# Designing a nanobody against a MarR family regulator

The target was a MarR family transcriptional regulator from the bacterium Ligaoa zhengdingensis. Its binding site posed a mixed chemical problem: a greasy patch of aromatic and aliphatic side chains sat among arginines, histidines and acids. A binder had to bury nonpolar surface there while still satisfying the polar and charged groups around it. The binder was a nanobody, whose three variable loops (CDR1, CDR2 and CDR3) supplied most of the contacts. Every structure and every outcome below was computed; none was measured in a laboratory.

Target sequence: MQDQTEKLVEDLIINFSDMRRQHMSRHASREQCLWEGERAVMFCVHSAGPAGMRATDIAQALNVAAPTITPVLNRLQAKGFVSRGNDERDRRIIMVSLTERGEEVLHQCMEHHRGEVRGLVDYLGEQEAQNLLRIMEKVKDYYSRVYKR

Starting nanobody: QVQLQESGGGLVQAGGSLRLSCAASGRTFNVFPMGWFRQAPGKEREFVAAILLIGGSTYDADSVKGRFAISRDNAKNTVYLQMNSLKPEDTAVYYCAAYDLSRFGGRLIFYEYWGQGTQVTVSS

Structure prediction before any mutation:
Amino acid sequence: MQDQTEKLVEDLIINFSDMRRQHMSRHASREQCLWEGERAVMFCVHSAGPAGMRATDIAQALNVAAPTITPVLNRLQAKGFVSRGNDERDRRIIMVSLTERGEEVLHQCMEHHRGEVRGLVDYLGEQEAQNLLRIMEKVKDYYSRVYKR
Amino acid sequence: QVQLQESGGGLVQAGGSLRLSCAASGRTFNVFPMGWFRQAPGKEREFVAAILLIGGSTYDADSVKGRFAISRDNAKNTVYLQMNSLKPEDTAVYYCAAYDLSRFGGRLIFYEYWGQGTQVTVSS
Repeated sequence: MQDQTEKLVEDLIINFSDMRRQHMSRHASREQCLWEGERAVMFCVHSAGPAGMRATDIAQALNVAAPTITPVLNRLQAKGFVSRGNDERDRRIIMVSLTERGEEVLHQCMEHHRGEVRGLVDYLGEQEAQNLLRIMEKVKDYYSRVYKR
Repeated sequence: QVQLQESGGGLVQAGGSLRLSCAASGRTFNVFPMGWFRQAPGKEREFVAAILLIGGSTYDADSVKGRFAISRDNAKNTVYLQMNSLKPEDTAVYYCAAYDLSRFGGRLIFYEYWGQGTQVTVSS
């Protein structure tokens, strides 16, 4: 009984580690357009509409200190994915918006991810994919309770 | 999982007012704004307004500035769109949207959640 539980724990640890390694390998060889932080910032700006988002609101939405996002914004601007400008109503406010190219790149990244998930669902089949979703919801619920203070 | 339920749409004469509601239920996502988009027949879906869940900053499309106001009731987990001085051009299906960013397996996962839409019709 105790031995079976410990074996299951070990098997889960190994499988989680394997999945993490596979993700890192794909990022190293395939994910060339956007870093994880770049995608988060771009998605955040996208969610506020075409006029963009105040730079201070981006930091707040991502729950990071404002200096943390400045290098990311600089890199995104250098790539032509975002632009910065003054707010029309208050020129002391810096607005960040996605360029047309930035919207295209973000859309492509989101569609690529959707395609990967669709491939998994097709591989598992509907019944197993639904079982996976149910189990994932339970796991997310467990961690939300454990890390809540 | 998040479920978004819009209400408050209907038929109104030009110059009138409506208040749309969007109630979020299920697991809360809580990082990014909630907002409203609209789509008129034969046109692309366009942004209307959004409110940041932390801090309460609001964003409005130029076409509705001064006429529409987005707000949030934290106690009811509901976002509102107050629409005043309505014009026939405001006729559209109005959609509530919410955005989430979570981490799974070391990868950031982006989710856009959409309601089913509520019809707003503004007659002359």

Residues were numbered sequentially along each chain, not by an antibody numbering scheme. In the starting model, binder Phe32, Tyr99 and Phe110 met target Phe43, while binder Tyr59 lay against target Ala48 and Met53 and hydrogen-bonded to Arg54 and Asp57. Binder Arg103 and Arg107 formed salt bridges with target Glu36 and Glu116. Each step below was compared with the running best, which at first was this starting design.

1. P33L in CDR1 and F110P in CDR3 were tried together. The double mutant was a poorer predicted binder, so the starting design remained the running best. Pro33 had touched target Ser47 and Met53, and Phe110 had covered Arg39, Ala40 and Phe43. Neither new residue could be placed reliably by the model. Loss of the large aromatic ring at 110 may have contributed, but the pair did not separate the two effects.

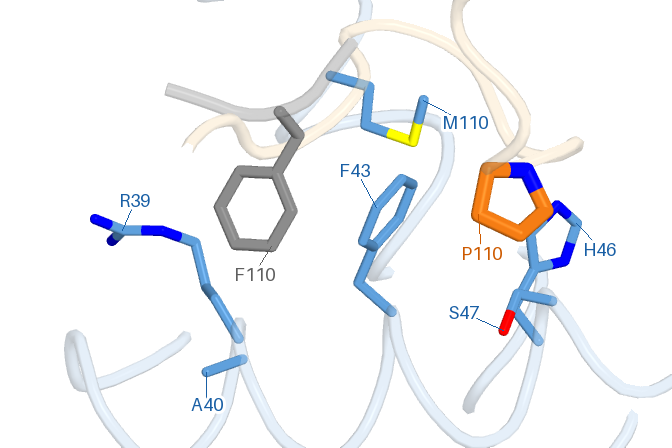
F110P, laid onto the earlier design's pose, with target Arg39, Ala40, Phe43, His46, Ser47 and Met110; old side chain gray, new one orange, target residues blue. Each close-up shows one of several predicted models, with close polar atoms joined by dashes; the text follows the consensus of the predictions, so the two can differ.

2. R27K in CDR1 and I54V in CDR2 came next. Predicted affinity was essentially unchanged, and the running best stayed as it was. Arg27 had made only slight contact with target Lys140, and Lys27 made none that lasted. Val54 kept just a light touch on target Gln60, which Ile54 had covered more fully, while binder Val31 gained contact with Ala61. Both mutations kept the character of the original side chain, which probably explains the small effect.

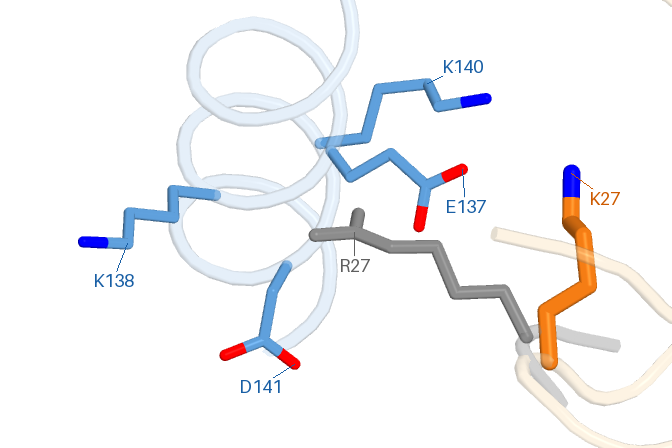
R27K, with target Glu137, Lys138, Lys140 and Asp141.

3. G105F and F110I, both in CDR3, were combined. The variant ranked level with the running best, which was kept. Phe105 reached target Phe16, where Gly105 had only grazed His23. Ile110 held the same neighbors as Phe110: Arg39, Ala40 and Phe43. Elsewhere, binder Phe32 lost its contact with Phe43, and Arg107 lost its salt bridge with Glu116. The new nonpolar contact may have been offset by these losses.

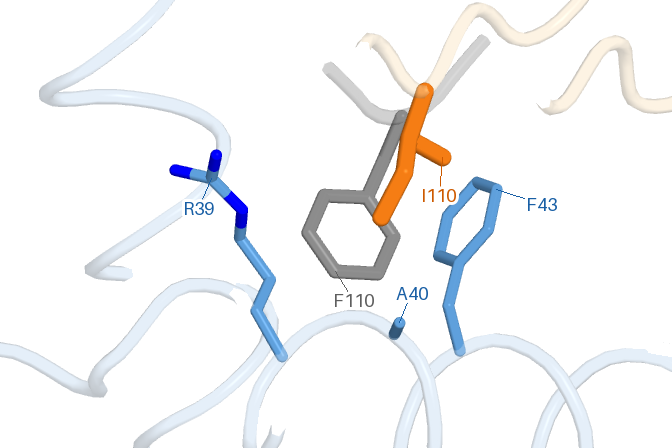
F110I, with target Arg39, Ala40 and Phe43.

4. G55R and Y59D, both in CDR2, were made together. The model expected far weaker binding, and the running best was unchanged. Gly55 had brushed target Gln60. Tyr59 had done much more, lying on Ala48 and Met53 and hydrogen-bonding to Arg54 and Asp57. Neither replacement had a reliable modelled position. Aspartate lacks tyrosine's ring and would bring negative charge near target Asp57, a plausible reason for the drop, although G55R may have shared in it.

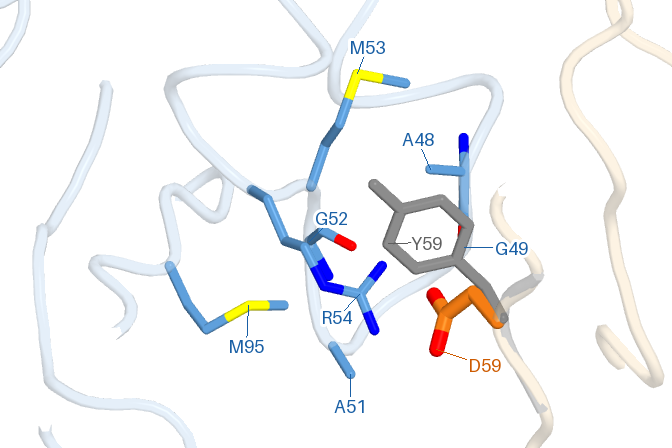
Y59D, laid onto the earlier design's pose, with target Ala48, Gly49, Ala51, Gly52, Met53, Arg54 and Met95.

5. T58I in CDR2 and Y99F in CDR3 were tested as a pair. The pair was about as likely to bind as the running best, by the model, and was not carried forward. Residue 58 made only marginal contact with target Arg54 before and after. Phe99 kept Tyr99's contacts with Phe43 and Ser47, which suggests that the ring mattered more here than the hydroxyl. Binder Leu101 gained Phe43, while Phe32 lost Leu62.

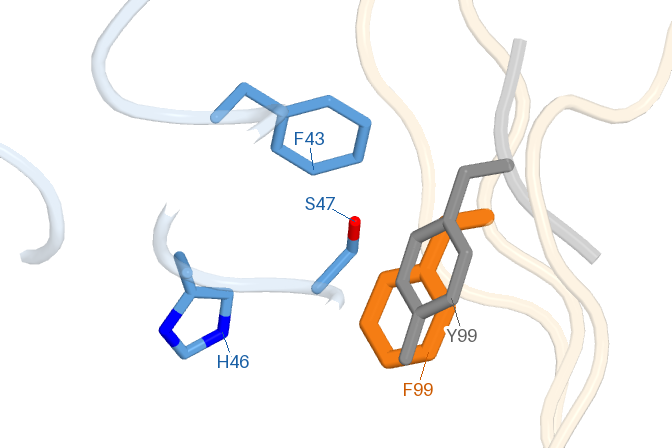
Y99F, with target Phe43, His46 and Ser47.

6. I54K in CDR2 and G105F in CDR3 were introduced together. This was a better predicted binder, and it became the running best. Lys54 still covered target Gln60, as Ile54 had. Phe105 now lay against Met19, where glycine had offered little, and binder Arg107 gained a hydrogen bond to His23. The added nonpolar surface at 105 probably helped, but the share owed to each mutation was not isolated.

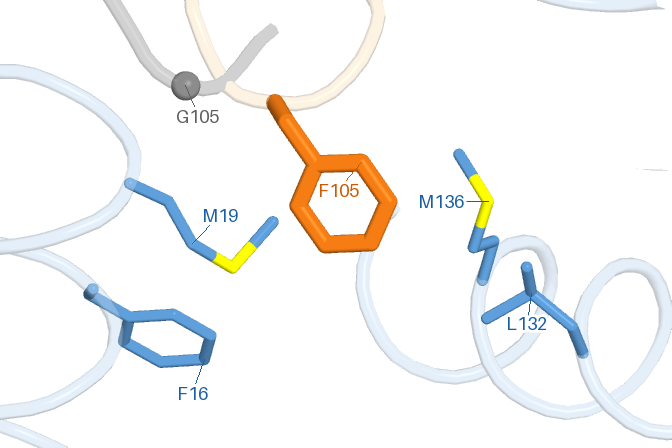
G105F, with target Phe16, Met19, Leu132 and Met136.

7. G55D in CDR2 and Y99Q in CDR3 were added to the new running best. The result ranked far worse by prediction and was dropped. Gly55 had made slight contact with target Gln60, and Tyr99 had rested on Phe43 and Ser47. Neither new side chain settled into a trustworthy position. Glutamine is polar and has no ring, so it was probably a poor partner for Phe43, though G55D could also have done harm.

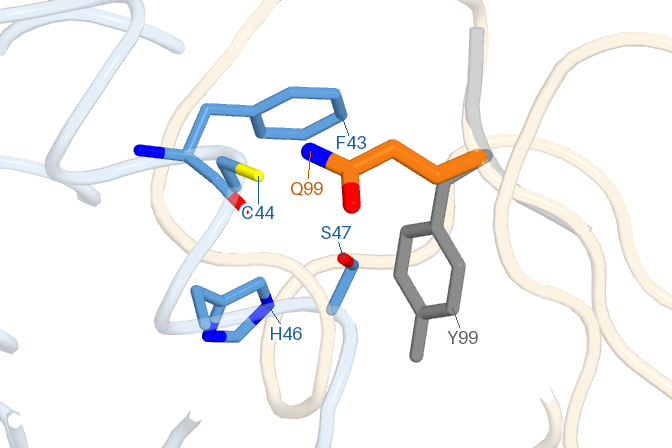
Y99Q, laid onto the earlier design's pose, with target Phe43, Cys44, His46 and Ser47.

8. D100A and F110P, both in CDR3, were paired. Predicted affinity was higher, and this design became the running best. Residue 100 touched target Phe43 only lightly before and after. Pro110 kept contact with Arg39, Phe43 and Met110 but gave up Ala40. Binder Leu101 now met Ala40 and Phe43, while Phe104 lost Met136. Removing the charge of Asp100 beside a nonpolar patch may have helped. F110P had also appeared in the poorer pair of step 1, so its effect seemed to depend on its surroundings.

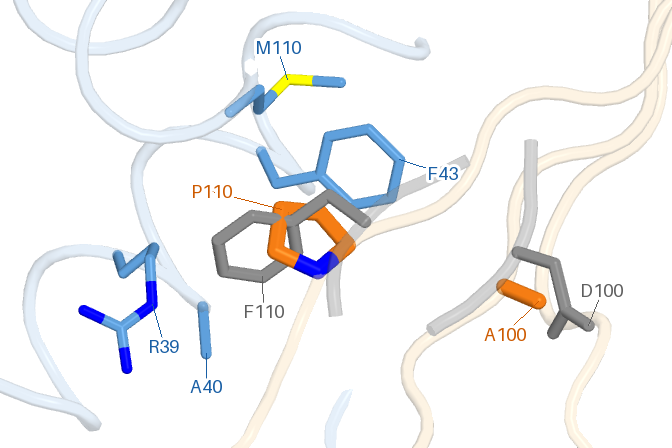
F110P and D100A, with target Arg39, Ala40, Phe43 and Met110.

9. Y59T in CDR2 and I109T in CDR3 were tried next. The double mutant was predicted to bind far more weakly, leaving the running best in place. Tyr59 had covered target Ala48, Met53 and Arg54 and hydrogen-bonded to Arg54 and Asp57; Ile109 had rested on His113. Neither threonine was placed with confidence. Threonine keeps a hydroxyl but not the ring, so lost surface is a likely part of the explanation.

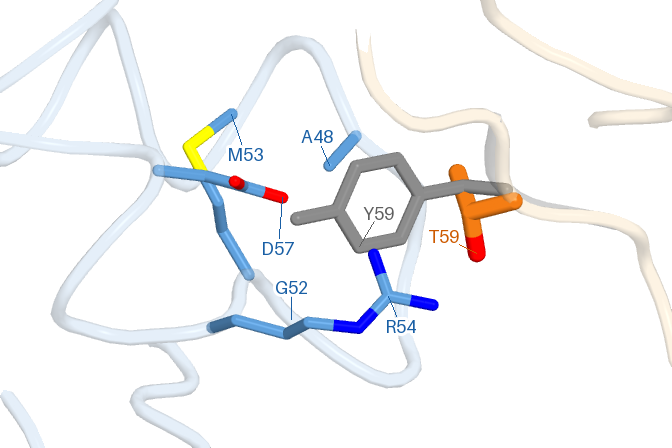
Y59T, laid onto the earlier design's pose, with target Ala48, Gly52, Met53, Arg54 and Asp57.

10. G106P and R107K, neighbors in CDR3, were changed together. The variant ranked worse by prediction, and the running best stood. Pro106 gained target His23, where Gly106 had grazed Glu36. Lys107 preserved the salt bridge with Glu116 and touched His23 and His113, but Arg107's hydrogen bonds to His27 and His113 were gone. Lysine has fewer hydrogen-bonding groups than arginine, which may account for some of the loss.

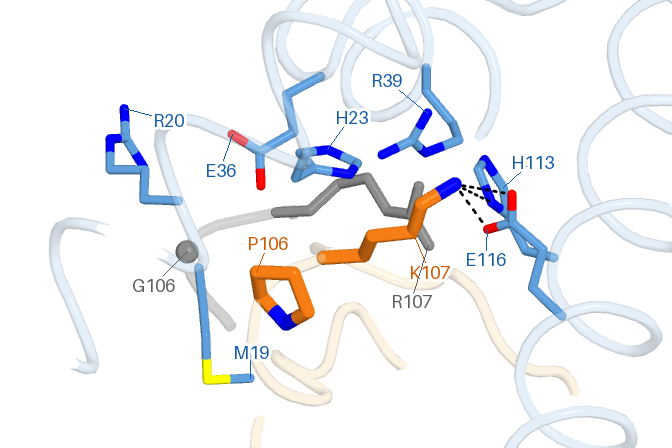
R107K and G106P, with target Met19, Arg20, His23, Glu36, Arg39, His113 and Glu116.

11. F32H in CDR1 and F105Y in CDR3 were combined. By the model this pair was much less likely to bind, and it was set aside. Phe32 had sat on target Phe43 and Cys44, and Phe105 on Met19 and His23. Neither replacement had a dependable position. Histidine is smaller and more polar than phenylalanine, so it may have suited the greasy patch less well, but F105Y was not tested alone.

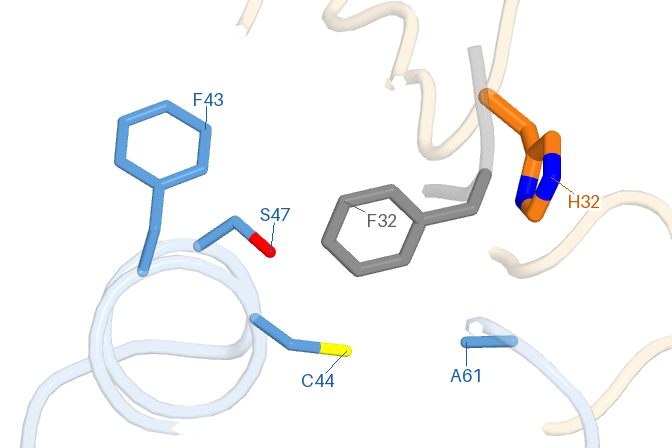
F32H, with target Phe43, Cys44, Ser47 and Ala61.

12. Y99L and R107K, both in CDR3, were made together. The outcome was a poorer predicted binder, and the running best did not change. Leu99 still touched target Phe43 and Ser47. Lys107 again kept Glu116 while losing arginine's hydrogen bonds to His27 and His113. Binder Leu101 also lost Ala40, and Pro110 lost Arg39. The missing hydrogen bonds offer one possible reason, but the loss of the aromatic ring at 99 could not be separated from them.

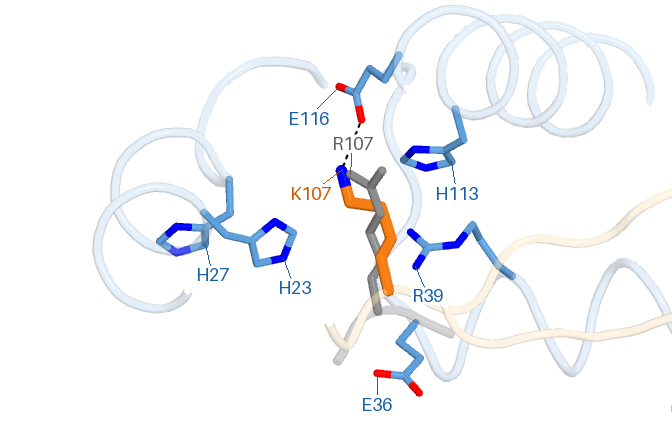
R107K, with target His23, His27, Glu36, Arg39, His113 and Glu116.

13. Y59V in CDR2 and A100Y in CDR3 were paired. Predicted binding was far weaker, so the running best was retained. Tyr59 had supplied both broad contact and hydrogen bonds to target Arg54 and Asp57, whereas Ala100 had only skimmed Phe43. Neither new residue was confidently placed. Valine's side chain is small and cannot hydrogen-bond, which fits the fall, though the bulky Tyr100 may have added to it.

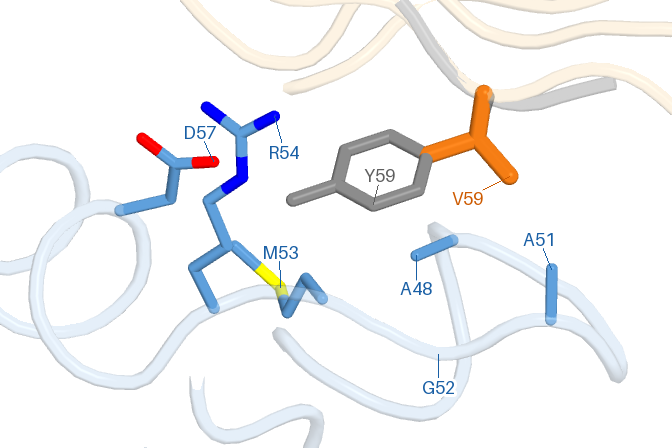
Y59V, with target Ala48, Ala51, Gly52, Met53, Arg54 and Asp57.

14. F32R in CDR1 and A100G in CDR3 were tested together. The pair ranked far worse in the prediction and was discarded. Phe32 had lain on target Phe43 and Cys44, and Ala100 had made slight contact with Phe43. The model gave neither substitute a reliable position. A positive charge was probably ill suited to the nonpolar surface that Phe32 had covered, but the share due to A100G remained unknown.

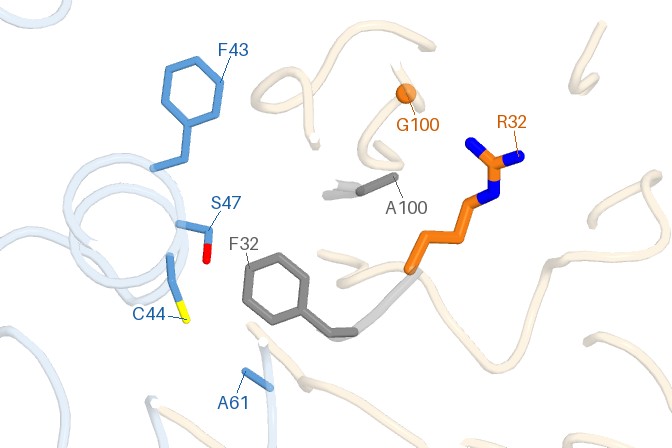
F32R and A100G, with target Phe43, Cys44, Ser47 and Ala61.

15. K54E in CDR2 and F104M in CDR3 were tried. This was a far poorer predicted binder, and the running best held. Lys54 had made light contact with target Gln60, Ala61 and Asn63; Glu54 kept only Gln60. Phe104 had met His113 and Val117, while Met104 moved to Met136. Binder Leu108 even gained a backbone hydrogen bond to Glu36. These modest shifts did not explain so large a drop.

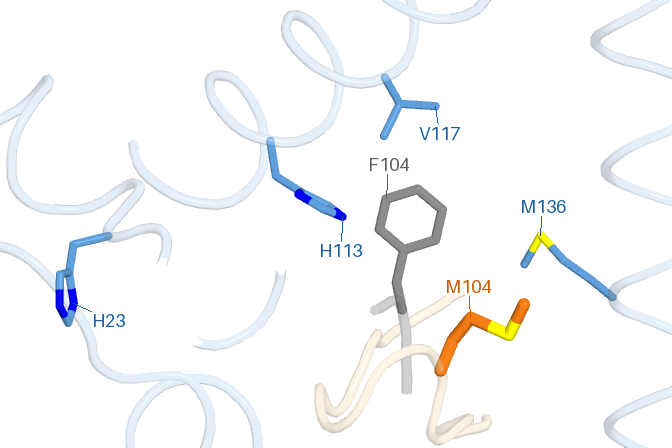
F104M, with target His23, His113, Val117 and Met136.

16. K54I in CDR2 and A100D in CDR3 came as a pair. The model predicted much weaker binding, and the running best remained. Both residues had been present in the starting design, yet here neither could be placed reliably. Lys54 and Ala100 had made only slight contacts, with target Gln60, Ala61 and Asn63 and with Phe43 respectively. Restoring a negative charge near Phe43 may have been unfavorable, but the contacts alone did not account for the size of the fall.

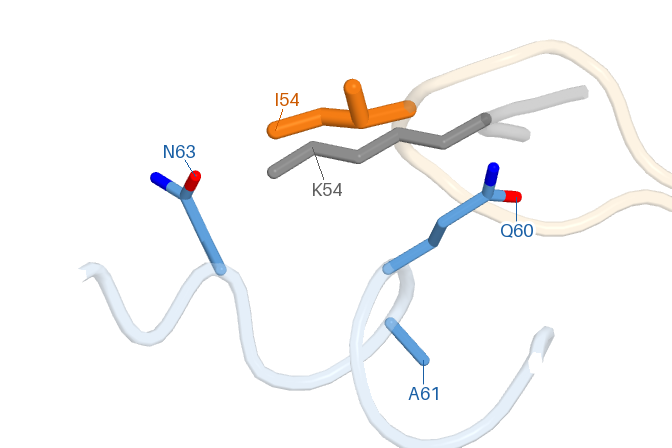
K54I, with target Gln60, Ala61 and Asn63.

17. P33L in CDR1 and L52F in CDR2 were introduced together. The double mutant was predicted to bind more tightly and became the running best. Leu33 kept target Ser47 and added Ala48. Phe52 kept Met53 and Asp57 and added Gln60 and Ala61. Binder Arg103 exchanged its salt bridge with Glu36 for a hydrogen bond to the backbone of Leu62. The larger nonpolar surface at 52 probably contributed, although the two mutations were not separated.

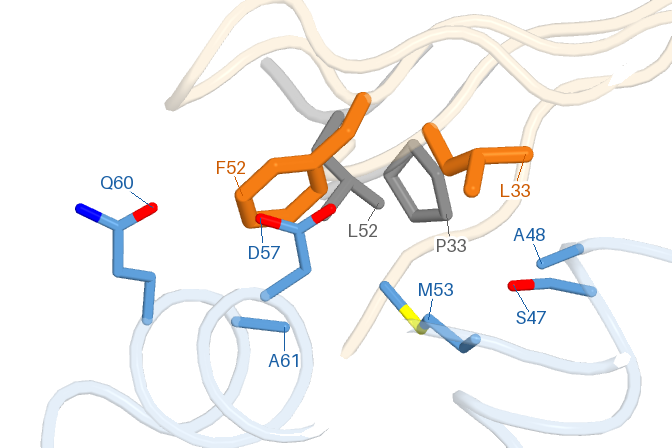
L52F and P33L, with target Ser47, Ala48, Met53, Asp57, Gln60 and Ala61.

18. A100M and I109D, both in CDR3, were added. The variant ranked far worse by prediction, so the running best was kept. Met100 found no lasting partner on the target. Asp109 formed a salt bridge with target Arg39, which Ile109 had only skimmed. Meanwhile, binder Phe32 lost Ser47, Leu33 lost Ala48 and Phe52 lost Gln60. Those lost contacts may have outweighed the new ion pair, but the link was not tested.

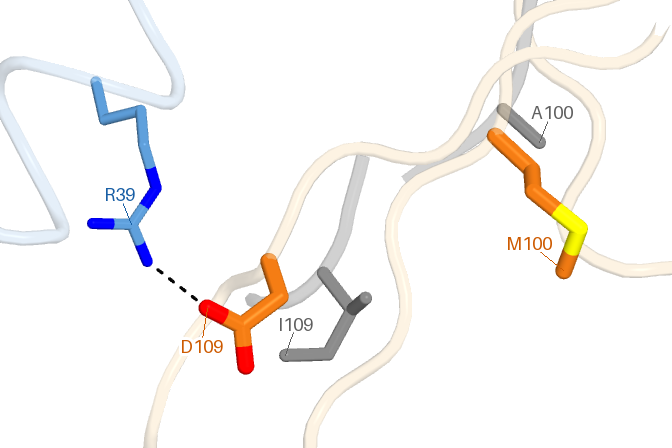
I109D and A100M, with target Arg39.

The overall best was therefore the design from step 17, carrying P33L, L52F, I54K, D100A, G105F and F110P. It was a far better predicted binder than the starting design, though its modelled interface was only moderately confident.

Final nanobody: QVQLQESGGGLVQAGGSLRLSCAASGRTFNVFLMGWFRQAPGKEREFVAAIFLKGGSTYDADSVKGRFAISRDNAKNTVYLQMNSLKPEDTAVYYCAAYALSRFFGRLIPYEYWGQGTQVTVSS

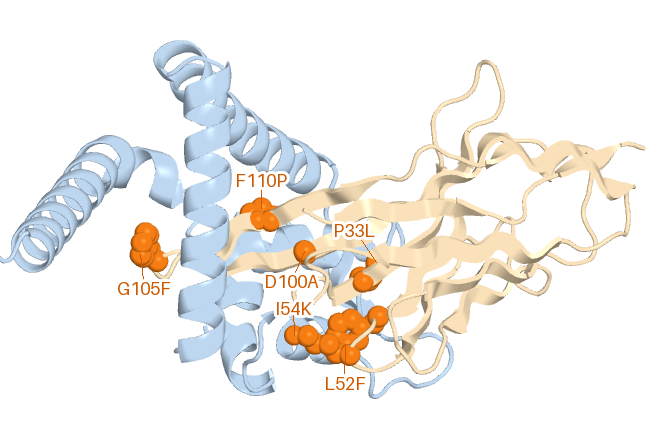
The whole final complex, target pale blue and binder pale orange, with side chains that differ from the start as orange spheres.

What did this target want from a binder? The predictions favored aromatic side chains at the center of the site. Position 32 kept phenylalanine against Phe43 and Cys44; the pairs that put histidine or arginine there fell far. Position 99 favored an aromatic ring on Phe43 and Ser47: phenylalanine did about as well as tyrosine, while leucine and glutamine appeared in poorer pairs. Position 59 favored tyrosine, which combined a broad surface with hydrogen bonds to Arg54 and Asp57. Aspartate, threonine and valine all came in far poorer pairs.

Around that center, the predictions favored phenylalanine at 52 and leucine at 33 as a pair, lysine at 54, and phenylalanine at 105 near Phe16 and Tyr143. Arginine at 107 seemed preferable to lysine, which appeared in two poorer pairs. Small, uncharged alanine was the favored choice at 100; every later replacement there came with a large predicted loss. Proline at 110 was favored only in the right company.

The predictions advised against placing polar or charged groups over the Phe43 patch, trimming Tyr59, or judging a mutation by one new contact, since even a new salt bridge accompanied a large loss. Because the mutations came in pairs, these remain preferences to test, not rules.